# Fitting a nanobody to a strand, a loop and an acidic helix

This site on an AMP-binding enzyme from Gammaproteobacteria poses a mixed chemical problem. A strand offers backbone hydrogen bonds, a neighbouring loop mingles oily and polar groups, and a helix adds negative charge. A binder has to cover the oily surface while compensating the polar groups for any water they lose.

The target sequence: MTPSTTSQWFFTGDLAVVDNDGYIKITDRKKDIIISGGENISSLELENALSGYPGILAVAIVAKPDPYWGEVPHAFIELDQHTLVTEQELDDYICTLVARYKRPKGYTFSTLPRNVNGKIIKEQLRNIV

The starting nanobody: QVQLQESGGGLVQAGGSLRLSCAASGTIISIFVMGWYRQAPGKQREWVAGINPSGITRYADFVKGRFTISRDNAKNTVFLQMNSLKPEDTAVYYCNREGGGYDGGGYPWGKGTQVTVSS

In silico complex, binder last:
């Protein structure tokens, strides 16, 4: 694909910046921000943090509706085939890495859906959370 | 809608055995880590055992060596074989997918099945 210097904002919630060479870079996605009790929580920050735990194959953090907070983080965890990690172990781990309000309120341990390129399809996870 | 139906509980003397079953409908459980939990009166629900999609199991320390979790994916069912039961094992037993903690990613809890172990 030839590089495109489009000036339009994408209505899918993507954000863009213009680099020093005039190219547009997609820097943030609206769907990667979870708004919990008025606070912004980066799903990417949580995904990076949890991915450091031994035995985790993949992590996807999505927003889950919550009657009190508006949204809360929910963690989908795919474990290595030879591993079983408990919610308590991950919750204890993440508590050492992020502020309390950022912690996932729930966990799902399952295989995760992937597209043909191997990328996790977070939209499918948002639909079942 | 997902429904989890626990069965197999009952009254048993200490040292006895029971086999619990958890039949799931409205979902296919083969892709999830599934677990058994228990709750005694006045206590928090606690994790007992888990089984991953590949059949790897883990157990809480208080039941290791006495309980065996297994699954039959064709029947969409999870089992808990409980041997050498103690009065301390008296509780309502529930199944769910792992991560059913606080307001977690688990399914709605079933009614559970009562296990009562007499001295």
């Amino acid at each position: 694909m030839t590089p495109s210097t489009t000036s339009q904002w994408f209505f899918t919630g993507d954000l863009a910046v213009v680099d020093n060479d005039g190219y547009i870079k997609i820097t943030d996605r609206k769907k990667d921000i979870i708004i919990s009790g008025g606070e912004n929580i980066s799903s990417l920050e949580l995904e990076n943090a949890l991915s450091g735990y031994p035995g985790i194959l993949a992590v996807a953090i999505v927003a889950k509706p919550d009657p009190y907070w508006g949204e809360v983080p929910h963690a989908f965890i795919e474990l290595d085939q030879h591993t079983l990690v408990t919610e308590q172990e991950l919750d204890d781990y993440i508590c050492t890495l992020v502020a309390r309000y950022k912690r996932p309120k729930g966990y799902t341990f399952s295989t995760l859906p992937r597209n043909v390129n191997g990328k996790i399809i977070k939209e499918q996870l948002r639909n079942i959370v | 809608q997902v429904q989890l139906q626990e069965s197999g509980g009952g009254l048993v003397q200490a040292g006895g055995s029971l086999r619990l079953s958890c039949a799931a409908s409205g979902t296919i459980i083969s892709i999830f880590v599934m677990g058994w939990y228990r709750q005694a009166p006045g206590k928090q629900r606690e994790w007992v055992a888990g089984i991953n999609p590949s059949g790897i199991t883990r157990y809480a320390d208080f039941v290791k060596g006495r309980f065996t979790i297994s699954r039959d994916n064709a029947k969409n069912t999870v089992f808990l074989q409980m041997n050498s039961l103690k009065p301390e094992d008296t509780a309502v037993y529930y199944c769910n997918r792992e991560g059913g903690g606080y307001d977690g990613g688990g399914y709605p809890w079933g009614k559970g099945t009562q296990v009562t172990v007499s001295s």

Residues are numbered sequentially along each chain. All structures and binding effects here are computed, not measured.

The binder's first recognition loop, CDR1, pairs its backbone with target Phe109 and Thr111. CDR2 lies along the target loop around Leu84, and CDR3 reaches target Glu87 in the helix and Lys64 in a strand.

## V33W, R58I and Y102D

Together, V33W, R58I and Y102D come out behind the starting design in the prediction. Binder Val33 rests against target Leu84 and Phe109, Arg58 forms a salt bridge with target Glu89, and Tyr102 leans on target Lys105. Tryptophan may crowd its neighbours, and isoleucine cannot keep the bridge, but the new complex is too uncertain to confirm either idea.

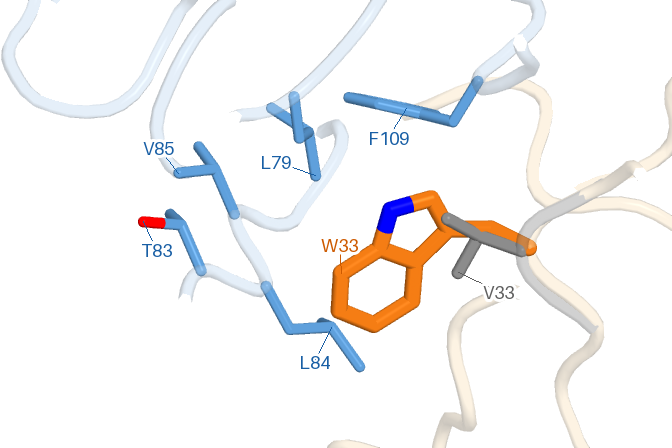
V33W laid onto the earlier pose, with the old side chain gray, the new one orange and target residues, including Leu84 and Phe109, blue. Dashes in these pictures mark polar contacts in a single prediction; only those that persist from model to model count as bonds in the text.

## N52L and G101T

The pair N52L and G101T is expected to hurt the starting design. Binder Asn52 hydrogen-bonds to the backbone of target Gln81 and Thr83, while the backbone of binder Gly101 bonds to target Glu87. Leucine gives up the side-chain bonds, and threonine restricts a flexible backbone. With no reliable new structure, their effects cannot be separated.

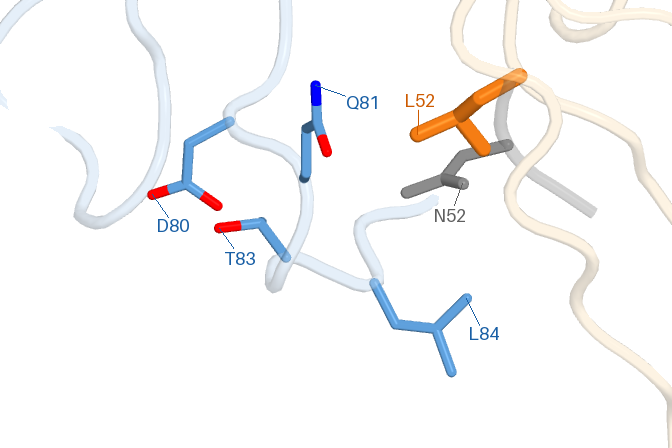
N52L beside target Gln81, Thr83 and Leu84.

## N52I, E98N and G105D

Combining N52I, E98N and G105D is predicted to be helpful. In CDR2, Ile52 trades hydrogen bonds for close contact with target Gln81, Thr83 and Leu84, plausibly a good match for the loop's nonpolar atoms.

In CDR3, Asn98 only grazes the target, where Glu98 bonded to the backbone of target Glu87. Binder Asp105 gains a backbone hydrogen bond to target Lys64, while binder Tyr102 loses its contact with target Lys105. Moving negative charge away from an acidic helix and toward a lysine may help, though no replacement is tested alone. All three carry forward in the best design so far.

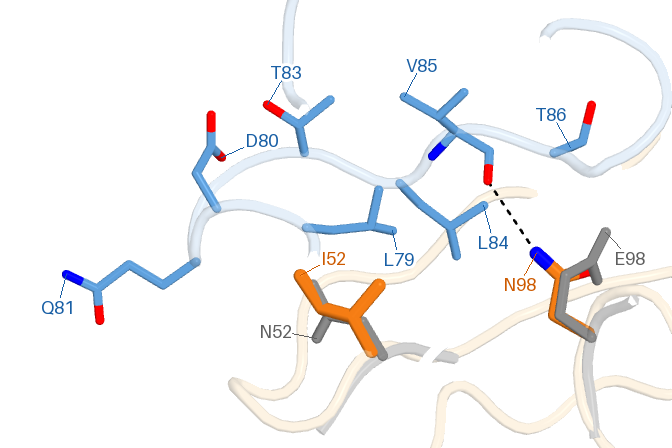
N52I and E98N along target residues Leu79 to Thr86.

## R97Y, N98T and G99T

With R97Y, N98T and G99T, the prediction falls far behind the best design so far. These consecutive CDR3 positions only skim the target around Thr108 and Phe109, and their replacements cannot be placed reliably. Such faint contacts do not explain the loss; a change in loop shape might.

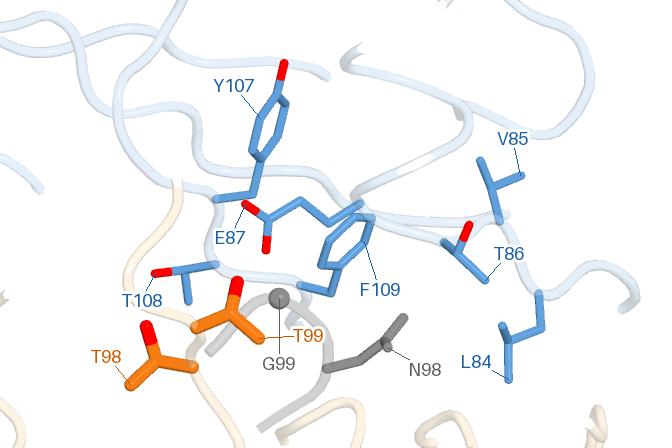
N98T and G99T laid onto the earlier pose near target Glu87, Tyr107 and Phe109.

## N98Y and G104Y

N98Y with G104Y is predicted to be very harmful. Binder Asn98 sits loosely by target Leu84 and Phe109, and binder Gly104 by target Lys64 and His74. Light contact need not mean there is room for two aromatic rings, although crowding remains a guess without a dependable structure.

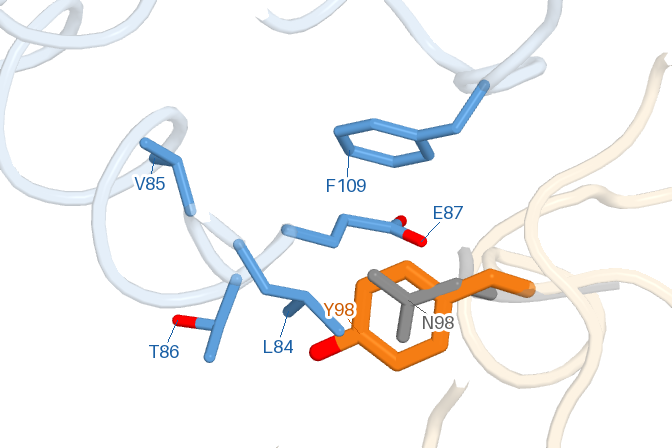
N98Y near target Leu84, Glu87 and Phe109.

## N98T and G106R

The design carrying N98T and G106R comes out far behind in the prediction. Both CDR3 positions make only glancing contact beforehand, Gly106 with target Lys64, and the new arrangement is unresolved. Arginine could repel that lysine, or threonine's branching could strain the loop.

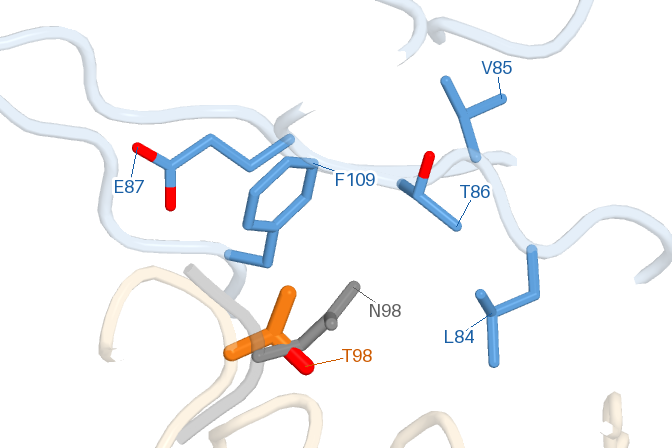
N98T near target Leu84, Thr86 and Phe109.

## I56V and G99Y

I56V and G99Y are expected to hurt badly. In CDR2, Ile56 lies against target His82, and valine offers one carbon less. In CDR3, Gly99 brushes target Glu87, Tyr107 and Phe109, where a ring may not fit. Neither new side chain has a trustworthy position.

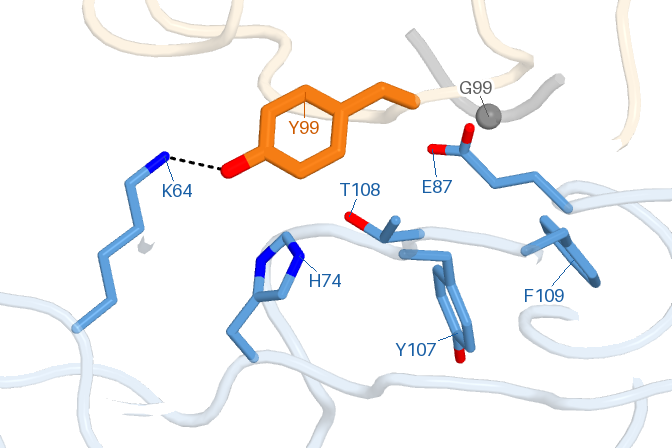
G99Y among target Glu87, Tyr107 and Phe109.

## G50R and R58S

The prediction puts G50R with R58S far behind. Binder Arg58 does several jobs: it lies along target Leu84, hydrogen-bonds to that residue's backbone and pairs with target Glu89. Serine is short and uncharged. An arginine at binder position 50, also near Leu84, apparently fails to compensate, and no clear binding arrangement emerges.

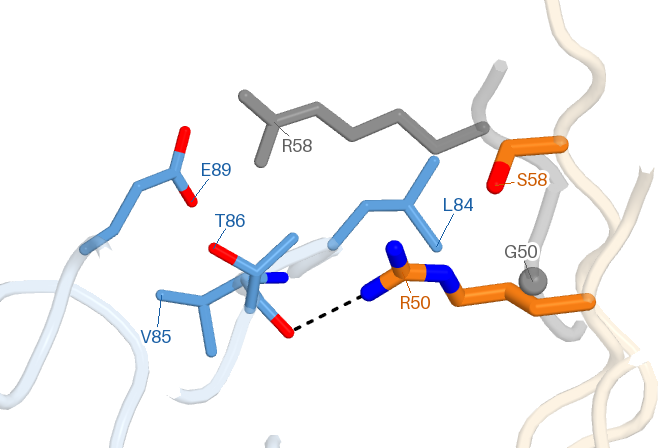
R58S and G50R by target Leu84, Thr86 and Glu89.

## I31L, V33F and Y102R

As a group, I31L, V33F and Y102R are predicted to be strongly harmful. Binder Ile31 and Val33 make backbone hydrogen bonds with target Thr111 and Phe109, while binder Tyr102 just reaches target Glu87. The new contacts are uncertain, but a bulky side chain at position 33 could push the paired backbones apart.

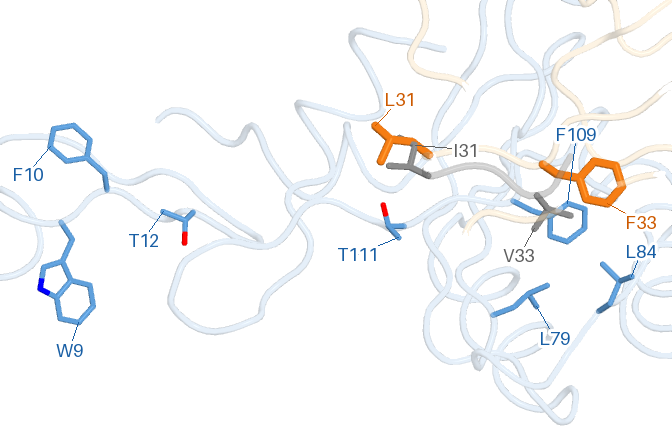
V33F and I31L near target Leu84, Phe109 and Thr111.

## F32L and I52V

F32L plus I52V comes out far behind in the prediction. Binder Phe32 covers target Thr108 and Ser110, and binder Ile52 fits against the Gln81 to Leu84 stretch of the target. Both replacements remain oily but shrink, so lost coverage is plausible, though the model settles on no placement.

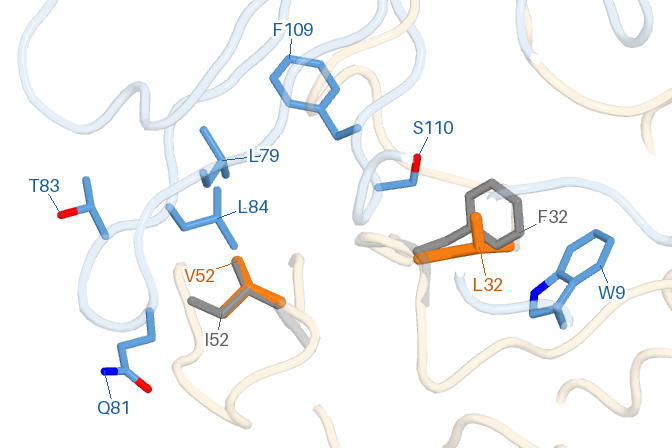
I52V and F32L laid onto the earlier pose near target Gln81, Leu84 and Ser110.

## I56A and R97D

Making I56A and R97D is expected to hurt greatly. Alanine removes most of the binder side chain that meets target His82. Binder Arg97 has little contact with target Thr108, but reversing its charge could disturb CDR3. The resulting structure is too doubtful to distinguish these explanations.

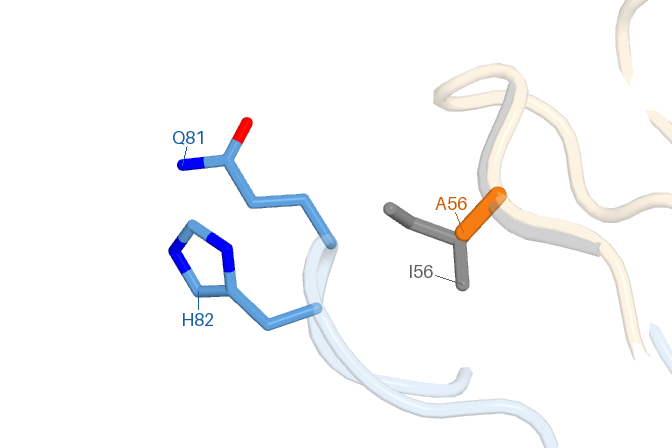
I56A laid onto the earlier pose beside target Gln81 and His82.

## F32I and G99H

F32I and G99H together are predicted to be very harmful. Isoleucine removes the flat ring over target Thr108 and Ser110, while histidine adds bulk where binder Gly99 skirts target Tyr107 and Phe109. Either might spoil the fit along the strand; their actual contacts remain unresolved.

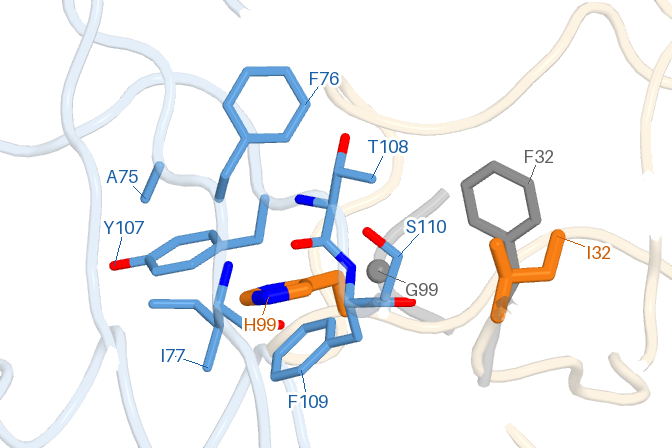
F32I and G99H laid onto the earlier pose along target Tyr107 to Ser110.

## G50F and I56H

With G50F and I56H, the design lands far behind in the prediction. Binder Gly50 lies just within reach of target Leu84, and binder Ile56 meets target His82. Two new rings may keep CDR2 from seating against this loop, though there is no reliable geometry to check.

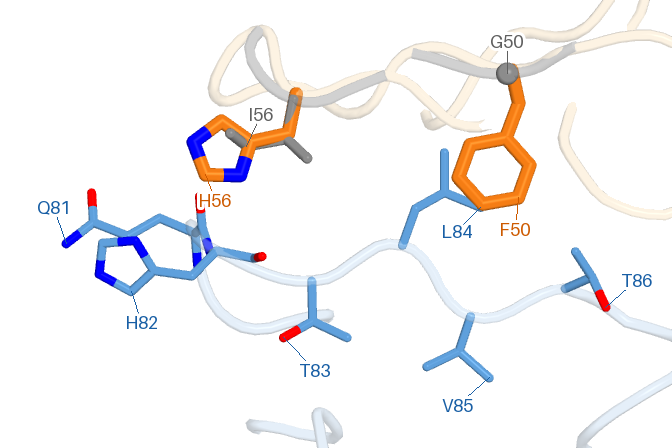
I56H and G50F laid onto the earlier pose near target His82 and Leu84.

## G50A, I56V and G104A

The replacements G50A, I56V and G104A are expected to hurt severely. Each adds or removes just one carbon, near target Leu84, His82 and Lys64 respectively, yet the binder can no longer be placed with confidence. The old contacts explain little. Perhaps one of the glycines permits a close approach or backbone bend that alanine cannot.

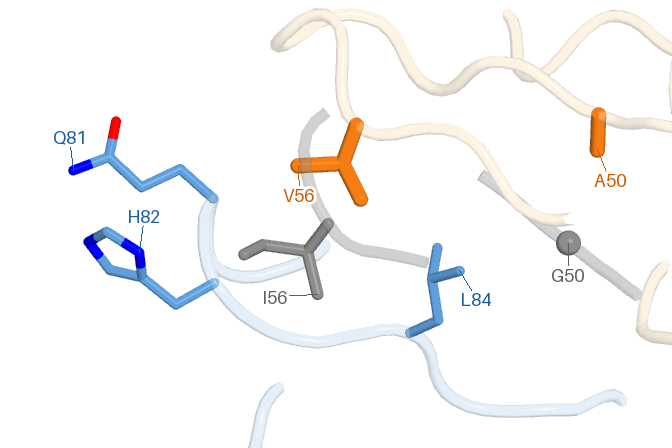
I56V and G50A beside target Gln81, His82 and Leu84.

## I56K and N98M

I56K with N98M comes out ahead in the prediction. Binder Lys56 keeps the contact with target His82, probably through the hydrocarbon part of its side chain. Where binder Asn98 hardly engaged, Met98 settles against target Leu84, Thr86 and Phe109. A flexible, unbranched, oily side chain seems suited to this patch, although the gain belongs to the pair. Both join the best design so far.

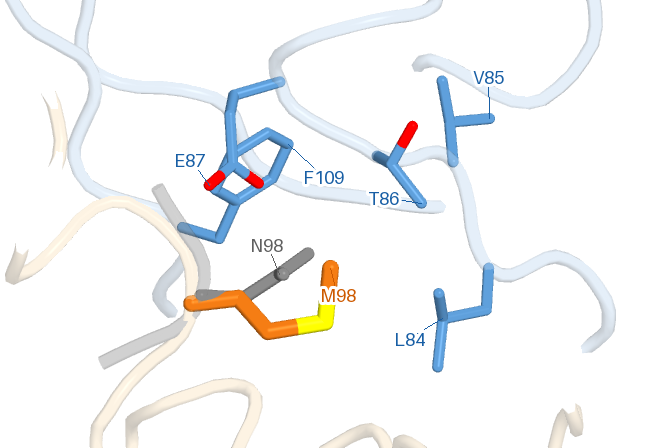
N98M near target Leu84, Thr86 and Phe109.

## R58K and G99S

On this new background, R58K and G99S are predicted to be highly harmful. Lysine keeps the charge but lacks arginine's broad hydrogen-bonding tip, so it may not engage both target Glu89 and the Leu84 backbone. Serine also replaces a binder glycine near target Glu87. The uncertain model leaves either cause open.

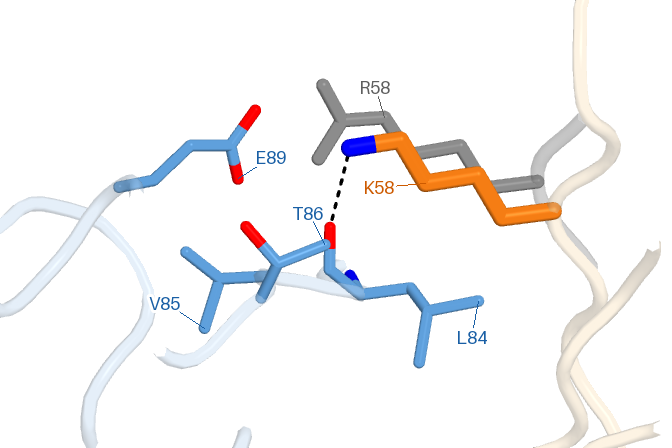
R58K by target Leu84 and Glu89.

## I52F, K56L and D105G

The prediction places I52F, K56L and D105G far behind the best design so far. Beforehand, binder Ile52 contacts target Gln81 and Leu84, Lys56 meets target His82, and Asp105 makes a backbone bond to target Lys64. Phenylalanine may be too large, or glycine may loosen CDR3, but no dependable structure shows which.

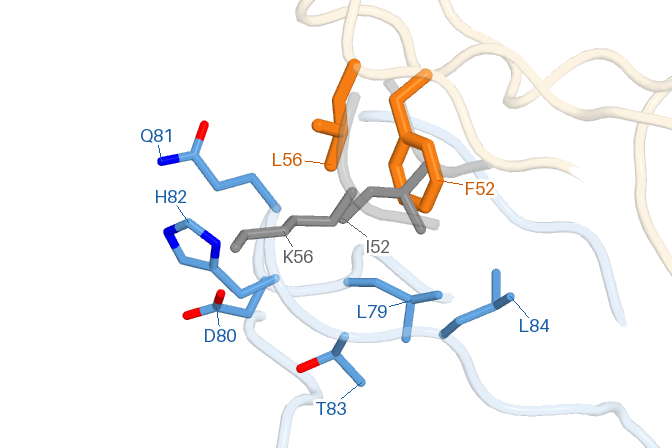
I52F and K56L beside target Gln81, His82 and Leu84.

## I52L and D103G

I52L and D103G come out far ahead in the prediction. Binder Leu52 keeps the contacts with target Gln81 and Leu84 and adds Leu79, perhaps because leucine branches farther from the backbone. Binder position 103 touches target Lys105 only lightly, before and after.

Contacts also shift elsewhere. Binder Tyr37, in the framework, gains a hydrogen bond to target Glu87, and binder Tyr102 comes to rest on target Asp91, while binder Gly104 loses its backbone bond to target Lys64. Swapping an acid for glycine may let CDR3 settle toward the acidic helix, but neither replacement can take sole credit. Both are kept.

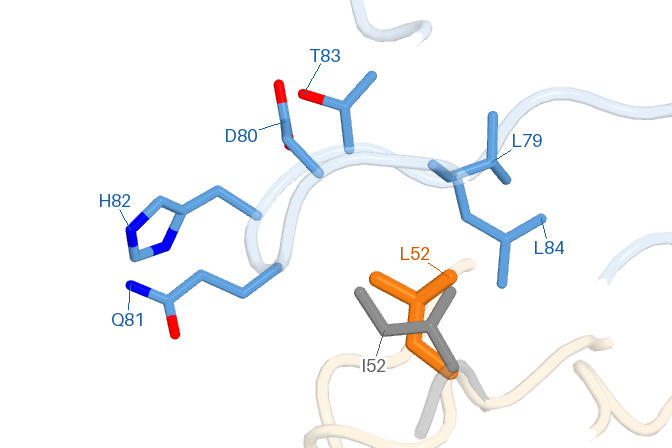
I52L beside target Leu79, Gln81 and Leu84.

## What this target wants from a binder

The best design overall carries N52L, I56K, E98M, D103G and G105D. It comes out far ahead of the start in the prediction, with a confidently modelled interface.

Its sequence: QVQLQESGGGLVQAGGSLRLSCAASGTIISIFVMGWYRQAPGKQREWVAGILPSGKTRYADFVKGRFTISRDNAKNTVFLQMNSLKPEDTAVYYCNRMGGGYGGDGYPWGKGTQVTVSS

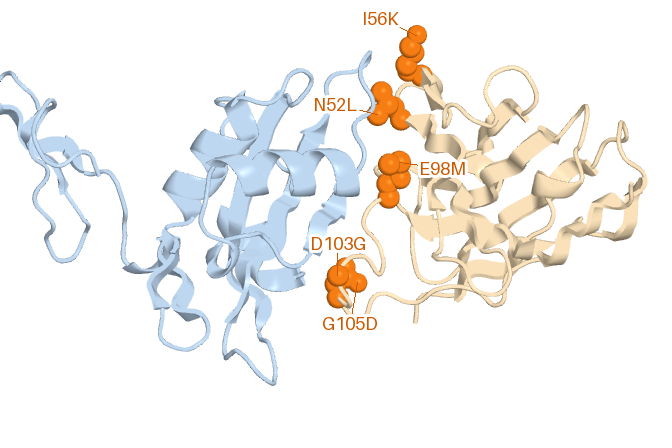
The whole final complex, with the target pale blue, the binder pale orange and side chains that differ from the start as orange spheres.

The predictions favor an intact CDR1, with Ile31 and Val33 pairing with the target backbone and aromatic Phe32 covering target Thr108 and Ser110. Around target Leu84, they favor medium-sized oily side chains, binder Leu52 and Met98, alongside binder Arg58 and its bridge to target Glu89. Binder position 56 can meet target His82 with isoleucine or lysine. Binder Trp47 covers target Thr86, binder Tyr37 and Tyr102 offer hydrogen bonds to the acidic helix, and binder Asp105 bonds through its backbone to target Lys64.

The predictions disfavor designs that enlarge binder Val33, remove the Phe32 ring, replace Arg58 or Arg97, or add side chains at Gly50, Gly99 or Gly104. These warnings come from combined replacements, so context matters: Leu52 appears both in a design that falls behind, with G101T, and in the best one.